How does a small protein grip a surface that is greasy, charged and lined with backbone hydrogen-bonding groups all at once? That is the problem at this site on Protein yippee-like, from a flowering plant (Magnoliopsida), where strands and loops set methionines, a valine and aromatic rings beside acidic and basic side chains.

Target sequence: MGRLFLMHLDGNVYSCKHCDTHLGLASDIISKAFHSKHGKAYLFNKVVNVTTGVKEDRVMMTGLHTVSDIFCVGCGSIVGWKYEAAHEKSQRYKEGKFILERFKVSGPDGSHYWVTHDAHVGGSDADDL

The starting design is an 81-residue minibinder that meets the target with an N-terminal loop and three helices.

Starting sequence: GPPFRFQREFPEPGDEAYRKLVKLERKSRRVRRLVRDFERKFDRAARAGASARELWKIFKKFKKELKRVLKEEYEKDRRRQ

Backbone model:
């Protein structure tokens, strides 16, 4: 049995919070302004070291999308989703792009994002500065 | 195929209602209850085999109500500041 090949990224890397597998470069972030029900989410042009789950149609606040959950290959943790299709014209810029949920990853300096049940207010994060 | 799911996400820039939702969900139990009740209704209908058309109808009704409630709660919050 051969060893699993993992991509190594050089630069400002976002890594799986559980197993430190590299997932994406800060330079590949399209937007830091997304939110899910769990807090901040970052839209990436590209991610590495993930597997994609089954394609599912989901109704999102911005309309109908086809998405796949994405999972860290190092530990199997769900880390976000991939936009496979967006059915509203205004949302098609997301197609082929990836969301990493900020609370699932460590930032380039090891920073963590904490989710609070009451509000997305105490989520101080060095990346925000 | 698998039942449809509702999944929350808000891109920036987005609909004004979505921006208000991010802000007001922290401050308003009414907004939180509205969203929770919708999510439960949507999930129940999807698991019962509701069509995409039926689910869109539920969602569109929720968006309309959400916009109204967000406007009322935003005006209340602004007057307190």
């Amino acid at each position: 049995m051969g060893r699993l090949f993992l991509m190594h990224l050089d630069g400002n890397v976002y890594s799986c919070k559980h197993c430190d597998t590299h997932l994406g470069l800060a330079s590949d972030i399209i937007s830091k302004a997304f939110h899910s029900k769990h807090g901040k989410a970052y839209l990436f042009n590209k991610v590495v070291n993930v597997t994609t789950g089954v394609k599912e149609d989901r109704v999102m606040m911005t309309g109908l999308h086809t998405v796949s959950d994405i999972f860290c290959v190092g530990c199997g943790s769900i880390v976000g989703w991939k936009y496979e299709a967006a059915h509203e014209k205004s949302q098609r810029y997301k197609e082929g792009k990836f969301i990493l949920e900020r609370f699932k990853v460590s930032g380039p300096d090891g920073s963590h994002y904490w989710v609070t049940h009451d509000a997305h207010v105490g989520g101080s994060d060095a990346d925000d500065l | 195929g698998p039942p449809f799911r509702f999944q929350r996400e808000f891109p920036e820039p987005g609909d004004e209602a979505y921006r208000k939702l991010v802000k007001l969900e922290r401050k308003s139990r009414r907004v939180r209850r509205l969203v929770r009740d919708f999510e439960r209704k949507f999930d129940r209908a999807a698991r019962a085999g509701a069509s995409a058309r039926e689910l869109w109808k539920i969602f569109k009704k929720f968006k309309k109500e959400l916009k109204r409630v967000l406007k009322e709660e935003y005006e209340k919050d602004r007057r307190r500041q």

Each trial makes one mutation in the baseline, the best design so far, and is judged against it. All structures and binding changes here come from computation, not from laboratory measurement.

## Trial 1: Q7Y

Q: True or false: the Q7Y variant and the baseline bind the target about equally?

A: False; the variant is predicted to bind worse. The binder's loop residue Q7 hydrogen-bonds to target R58, rests against R58 and M60, and pairs its backbone with V59. Tyrosine cannot be placed reliably, so a poor fit for its bulky ring is only a guess. Q7 stays.

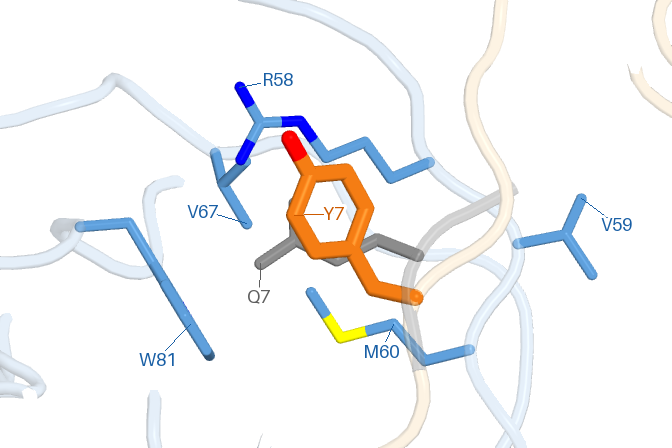
Q7Y, with the old side chain in gray, the new one in orange, and target residues including R58, V59 and M60 in blue. Only one of the repeated predictions is pictured each time, with dashes for its possible hydrogen bonds; only those that persist from model to model count as bonds in the text.

## Trial 2: R8Q

Q: Is binding gained or reduced with R8Q?

A: Neither; predicted binding is about the same. R8, in the binder's loop, lies against target K37. Removing one of two neighbouring positive charges might seem useful, but no benefit appears, and glutamine's position is too uncertain to say why. R8 stays.

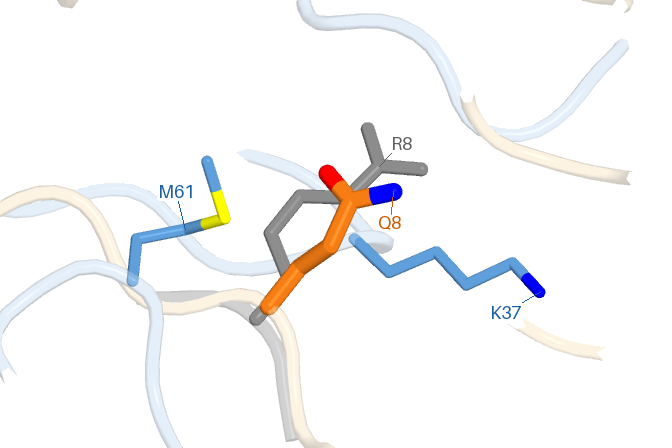
R8Q with target K37 and M61.

## Trial 3: R5Y

Q: Plainly, does R5Y help or harm binding?

A: Neither, really, in the prediction. The binder's loop residue R5 forms a salt bridge with target E56 but sits near the like charge of R58. Tyrosine trades both for a hydrogen bond to R58 and keeps the backbone bond to target V59. Gain and loss may cancel, and R5 is retained.

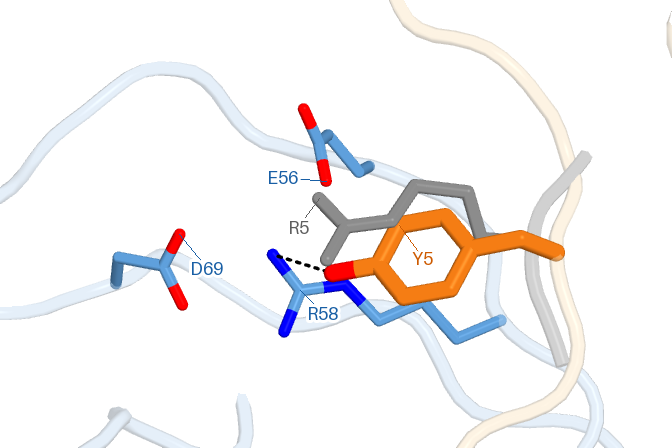
R5Y with target E56, R58 and D69.

## Trial 4: E9Q

Q: How would you rate E9Q as a change to binding?

A: Harmful, by prediction. From the binder's loop, E9 touches target M60 and W81, hydrogen-bonds to T62 and Y83, and forms a salt bridge with K94. Glutamine has nearly the same shape but is neutral, which suggests that the charge matters, although its own placement is unresolved. E9 stays.

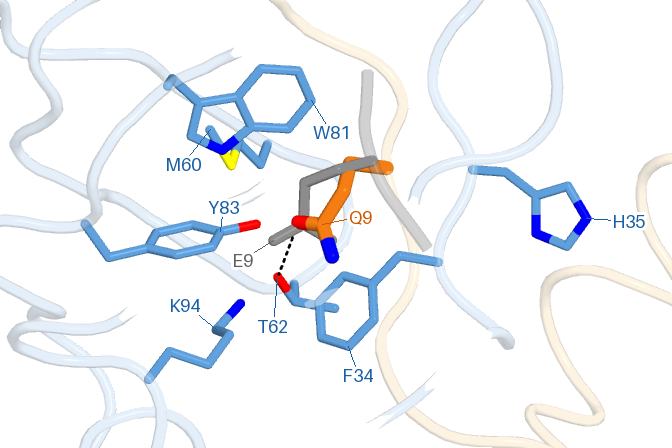
E9Q with target residues including T62, W81, Y83 and K94.

## Trial 5: F10Y

Q: Does the F10Y variant bind less or more avidly than the baseline?

A: About equally avidly, as modelled. At this binder loop position, both rings lean on target M61 while the backbone bonds to H35. Tyrosine adds some contact with H35, but its hydroxyl brings no evident advantage, so F10 remains.

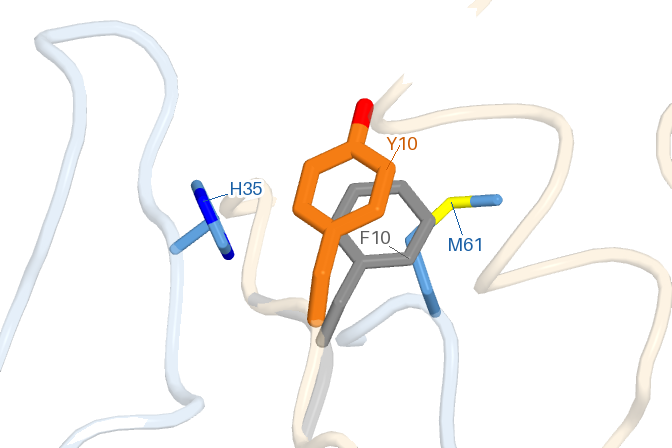
F10Y with target H35 and M61.

## Trial 6: P11Q

Q: In which direction does P11Q shift affinity?

A: Neither; computed affinity is essentially unchanged. The binder's loop residue P11 sits against target F34 and T62. Glutamine keeps F34, gives up T62 and hydrogen-bonds to target Y93, while binder E12 gains a backbone bond to target A33. These bonds may only repay the cost of ordering a flexible residue. P11Q is set aside.

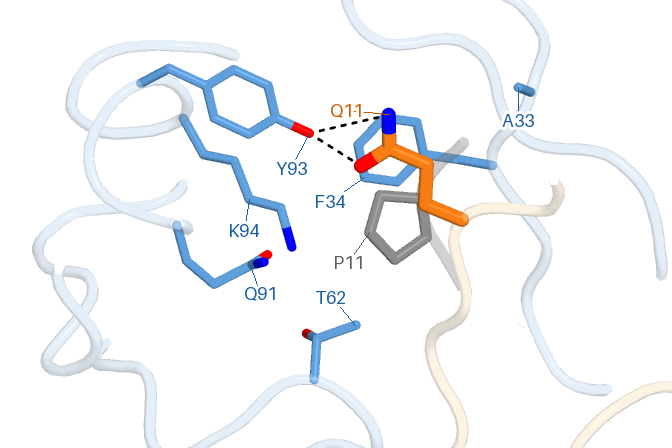
P11Q with target residues including A33, F34, T62 and Y93.

## Trial 7: F4I

Q: The F4I variant and the baseline bind about equally. True or false?

A: False; the variant is predicted to bind better. Near the start of the binder's loop, F4 contacts target D57 and L64, whereas isoleucine contacts D57 and R58. Its beta-branched shape favors an extended backbone, which may suit lying along this target strand. F4I joins the baseline.

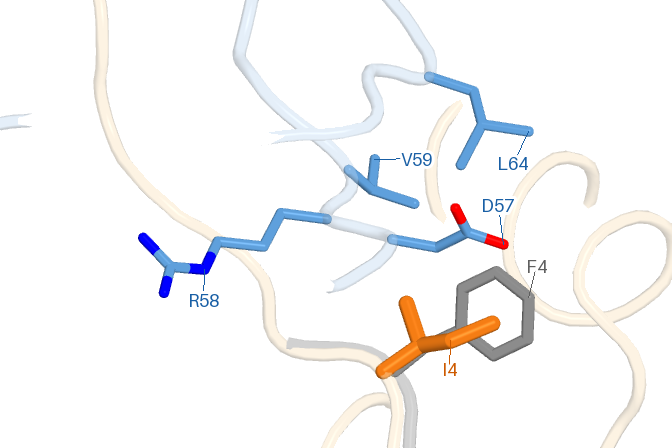
F4I with target D57, R58, V59 and L64.

## Trial 8: P11N

Q: Does P11N bring a gain or a reduction in binding?

A: A predicted gain. Asparagine keeps proline's contact with target F34, exchanges T62 for K94, and hydrogen-bonds to Q91 and Y93. Binder E9, W56 and F62 also pick up contacts with target T62, L64 and M61, respectively. One carbon shorter than glutamine, asparagine may position its amide at less cost. P11N is carried forward.

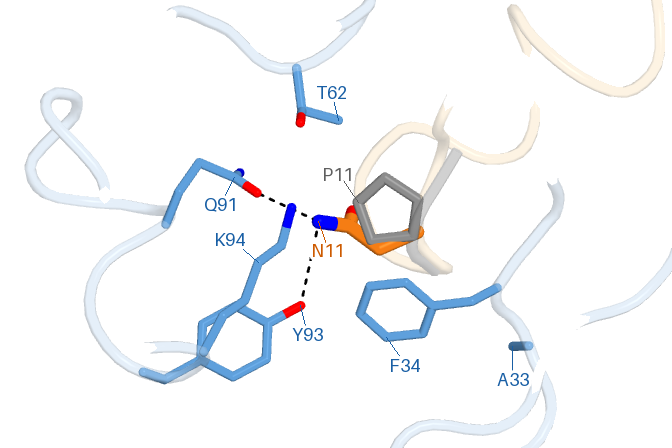
P11N with target residues including F34, Q91, Y93 and K94.

## Trial 9: F6M

Q: Put simply, is F6M a help or a harm?

A: It harms predicted binding greatly. The ring of F6, in the binder's loop, spans target V59, M60 and M61; methionine reaches only V59. Binder F62 also loses target M61, and scattered new contacts do not compensate. This greasy patch seems to need a broad, rigid cover. F6 stays.

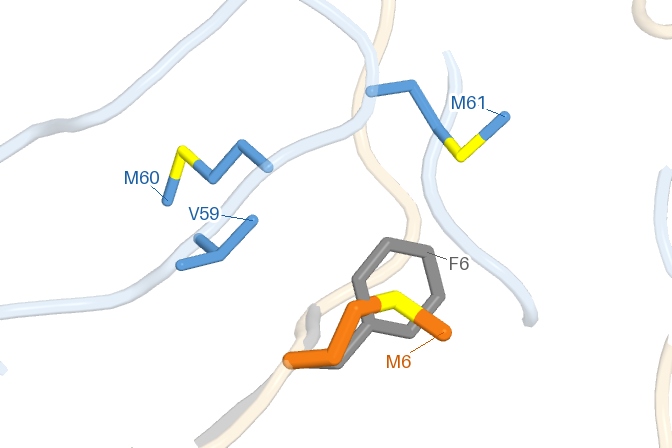
F6M with target V59, M60 and M61.

## Trial 10: Q7A

Q: What rating does Q7A earn for its effect on binding?

A: Very harmful, as computed. Alanine preserves the backbone bond to target V59 and the contact with M60, but loses both the hydrogen bond and the packing with R58. Since tyrosine also fares worse, glutamine's slim reach and polar tip probably both count. Q7 is kept.

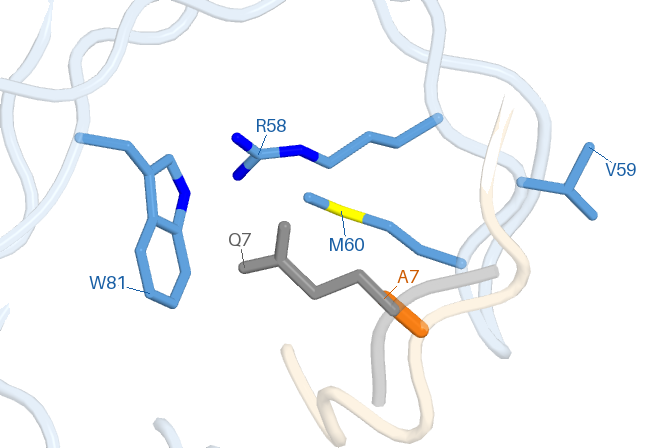
Q7A with target R58, V59, M60 and W81.

## Trial 11: F62Y

Q: Would you expect the F62Y variant to bind less or more avidly than the baseline?

A: The prediction is about equally avidly. F62, on the binder's third helix, touches target M61, while tyrosine makes no lasting contact with the target. That contact appears dispensable, perhaps because other binder rings also cover M61. The baseline is unchanged.

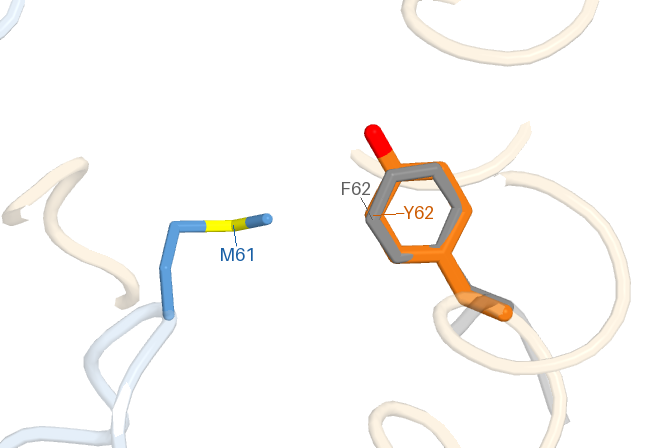
F62Y with target M61.

## Trial 12: F10V

Q: Which way does F10V move affinity?

A: Downward; affinity is expected to drop. Valine holds the backbone bond to target H35 but no longer reaches M61, and binder P2, R5 and W56 each lose a contact. Given that tyrosine is tolerated, the position seems to want a ring's reach. F10 stays.

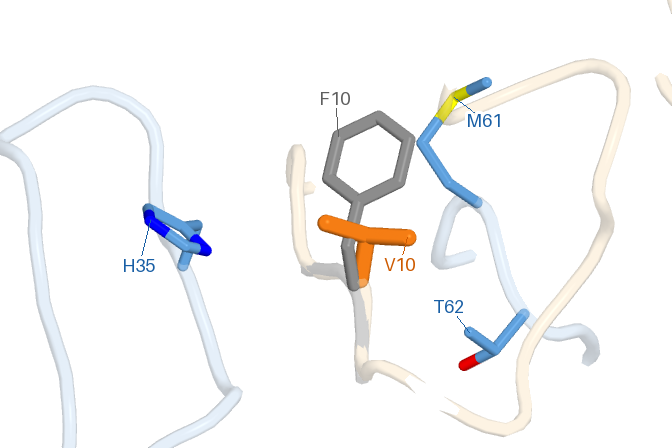
F10V with target H35, M61 and T62.

## Trial 13: W56M

Q: True or false: W56M leaves binding about level with the baseline?

A: False; modelled binding improves. On the binder's third helix, W56 contacts target V59, G63 and L64, and methionine keeps V59 and L64. A slimmer, flexible side chain may settle more easily here, though the contacts alone do not explain the gain. W56M enters the baseline.

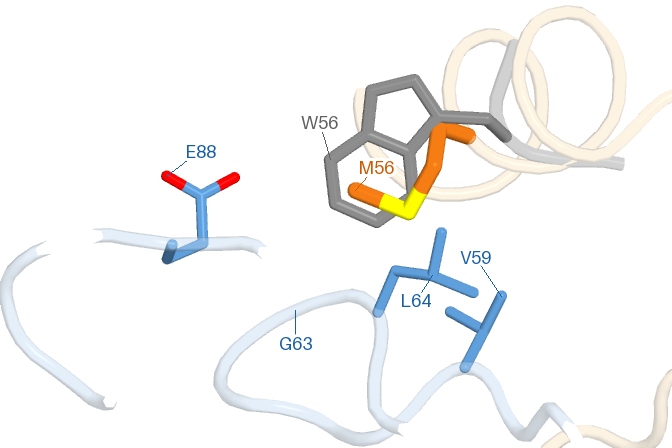
W56M with target V59, G63, L64 and E88.

## Trial 14: P13E

Q: With P13E, is binding gained or reduced?

A: Gained, according to the prediction. Both residues touch target A33 from the binder's loop, so the differences lie elsewhere. Binder F6, R8 and E9 gain contacts with target M60, S36 and Y83, respectively, while a few others vanish, including binder N11's hydrogen bond to target Q91. Removing proline's constraint may let the loop reseat. P13E is carried forward.

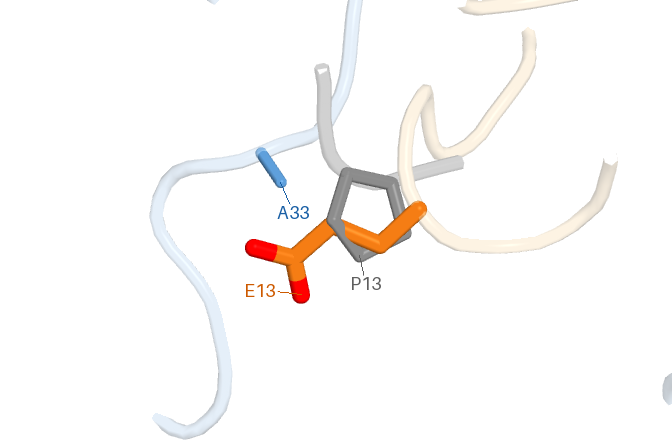
P13E with target A33.

## Trial 15: N11D

Q: In plain terms, does N11D help or harm?

A: Neither, really; predicted binding holds steady. Aspartate stays against target F34 but lacks asparagine's hydrogen bond to Y93. Glutamine makes that bond without benefit, so compact, polar character may matter more here than the bond itself. N11 remains.

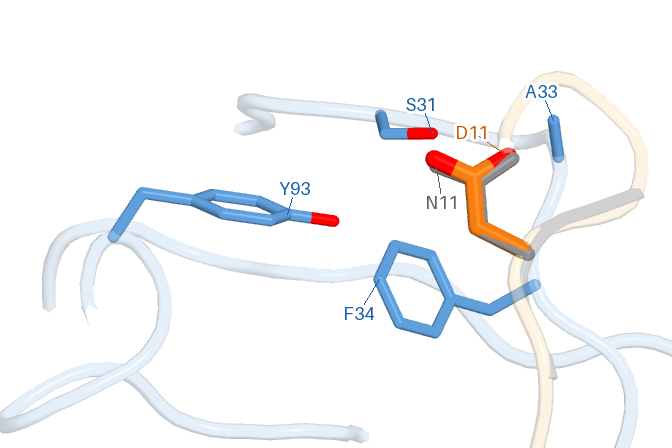
N11D with target S31, A33, F34 and Y93.

## Trial 16: F42R

Q: How does F42R rate as a change to binding?

A: Severely harmful, as modelled. F42, on the binder's second helix, rests on target V59, whereas arginine finds no stable partner on the target. The binder shifts position, and its E12 loses hydrogen bonds to target A33 and H35. A charged group probably suits this nonpolar spot poorly. F42 stays.

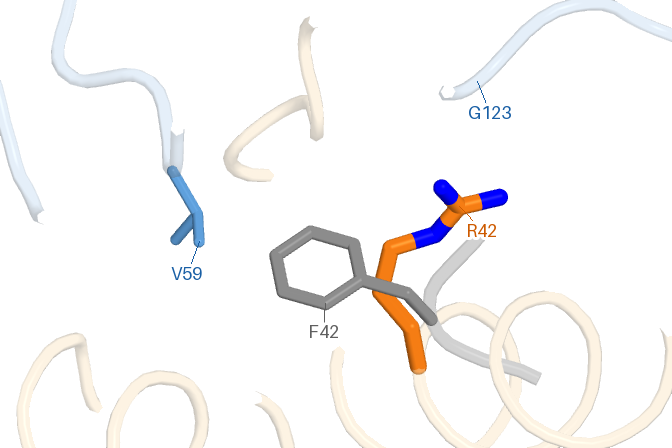
F42R with target V59 and G123.

## Trial 17: F42V

Q: Is the F42V variant a less or more avid binder than the baseline?

A: Less avid, by prediction. Valine still touches target V59, but binder F6, M56 and F59 all lose it, even as binder L55 gains it. The large ring may organize this hydrophobic cluster, with a small nonpolar substitute doing less damage than a charged one. F42 is retained.

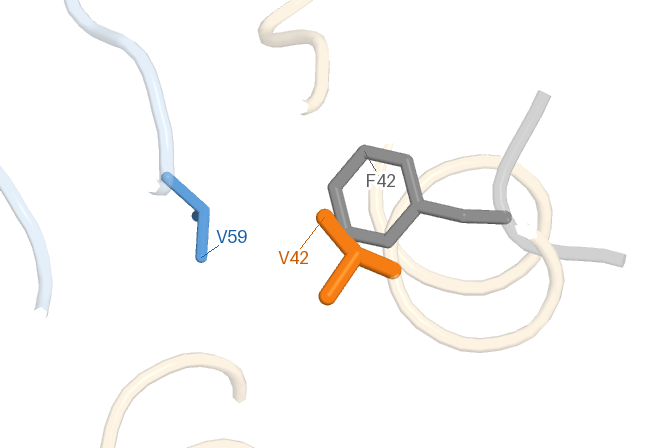
F42V with target V59.

## Trial 18: N11M

Q: Can you predict the direction in which N11M shifts affinity?

A: Downward; computed affinity falls. Methionine contacts target A33 and F34 but drops the hydrogen bond to Y93. Binder E12 and E13 also lose their packing against A33, and E12 against target H35. Because aspartate forgoes the Y93 bond harmlessly, crowding of these neighbours is the likelier cause. N11 stays.

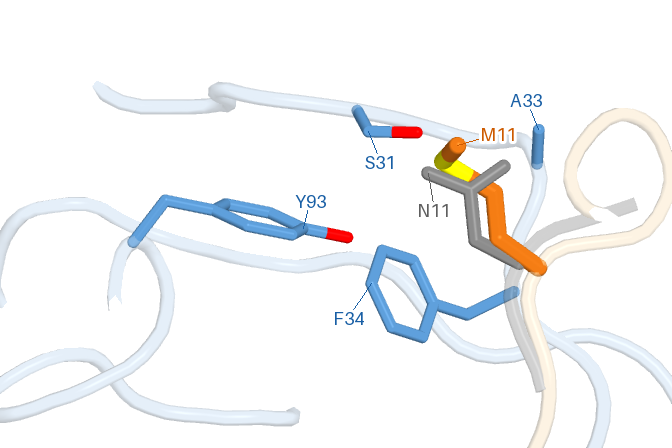
N11M with target S31, A33, F34 and Y93.

## The resulting design

The best design overall carries F4I, P11N, P13E and W56M. It is predicted to bind far better than the start, and its interface is modelled with confidence.

Final sequence: GPPIRFQREFNEEGDEAYRKLVKLERKSRRVRRLVRDFERKFDRAARAGASARELMKIFKKFKKELKRVLKEEYEKDRRRQ

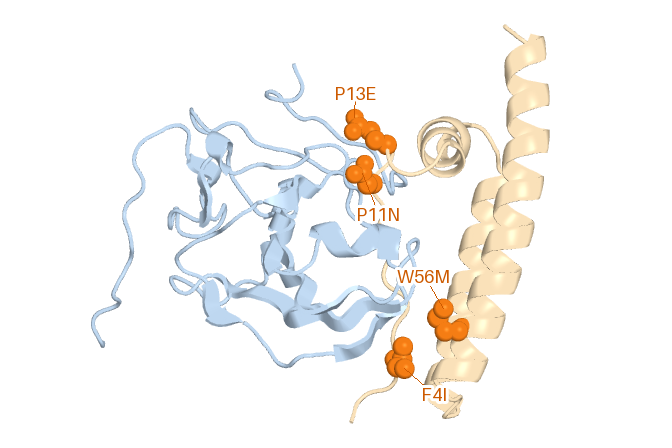
The whole final complex, with the target in pale blue, the binder in pale orange, and side chains that differ from the start as orange spheres.

## What this target wants

The predictions favor an extended binder loop whose backbone hydrogen-bonds to target V59, M61, H35 and A33, backed by hydrophobic cover over target V59, M60 and M61. That cover does best with aromatic rings at binder positions 6, 10 and 42. Binder F59 lies on the same patch, though no trial tests it. Bigger is not always preferred, since isoleucine at binder position 4 and methionine at 56 outrank larger rings.

Among the binder's polar residues, the predictions favor glutamine at 7 to engage target R58, and glutamate at 9 to meet target T62, Y83 and K94. They also prefer a short polar residue at binder position 11, beside target F34, and glutamate over proline at 13. Positions 5, 8 and 62 each tolerate the one substitution tried.

The binder changes to avoid, on these predictions, are replacing the rings at 6, 10 or 42 with non-aromatic side chains, especially methionine at 6 or arginine at 42, trimming or bulking up Q7, neutralizing E9, and putting a long nonpolar side chain at 11.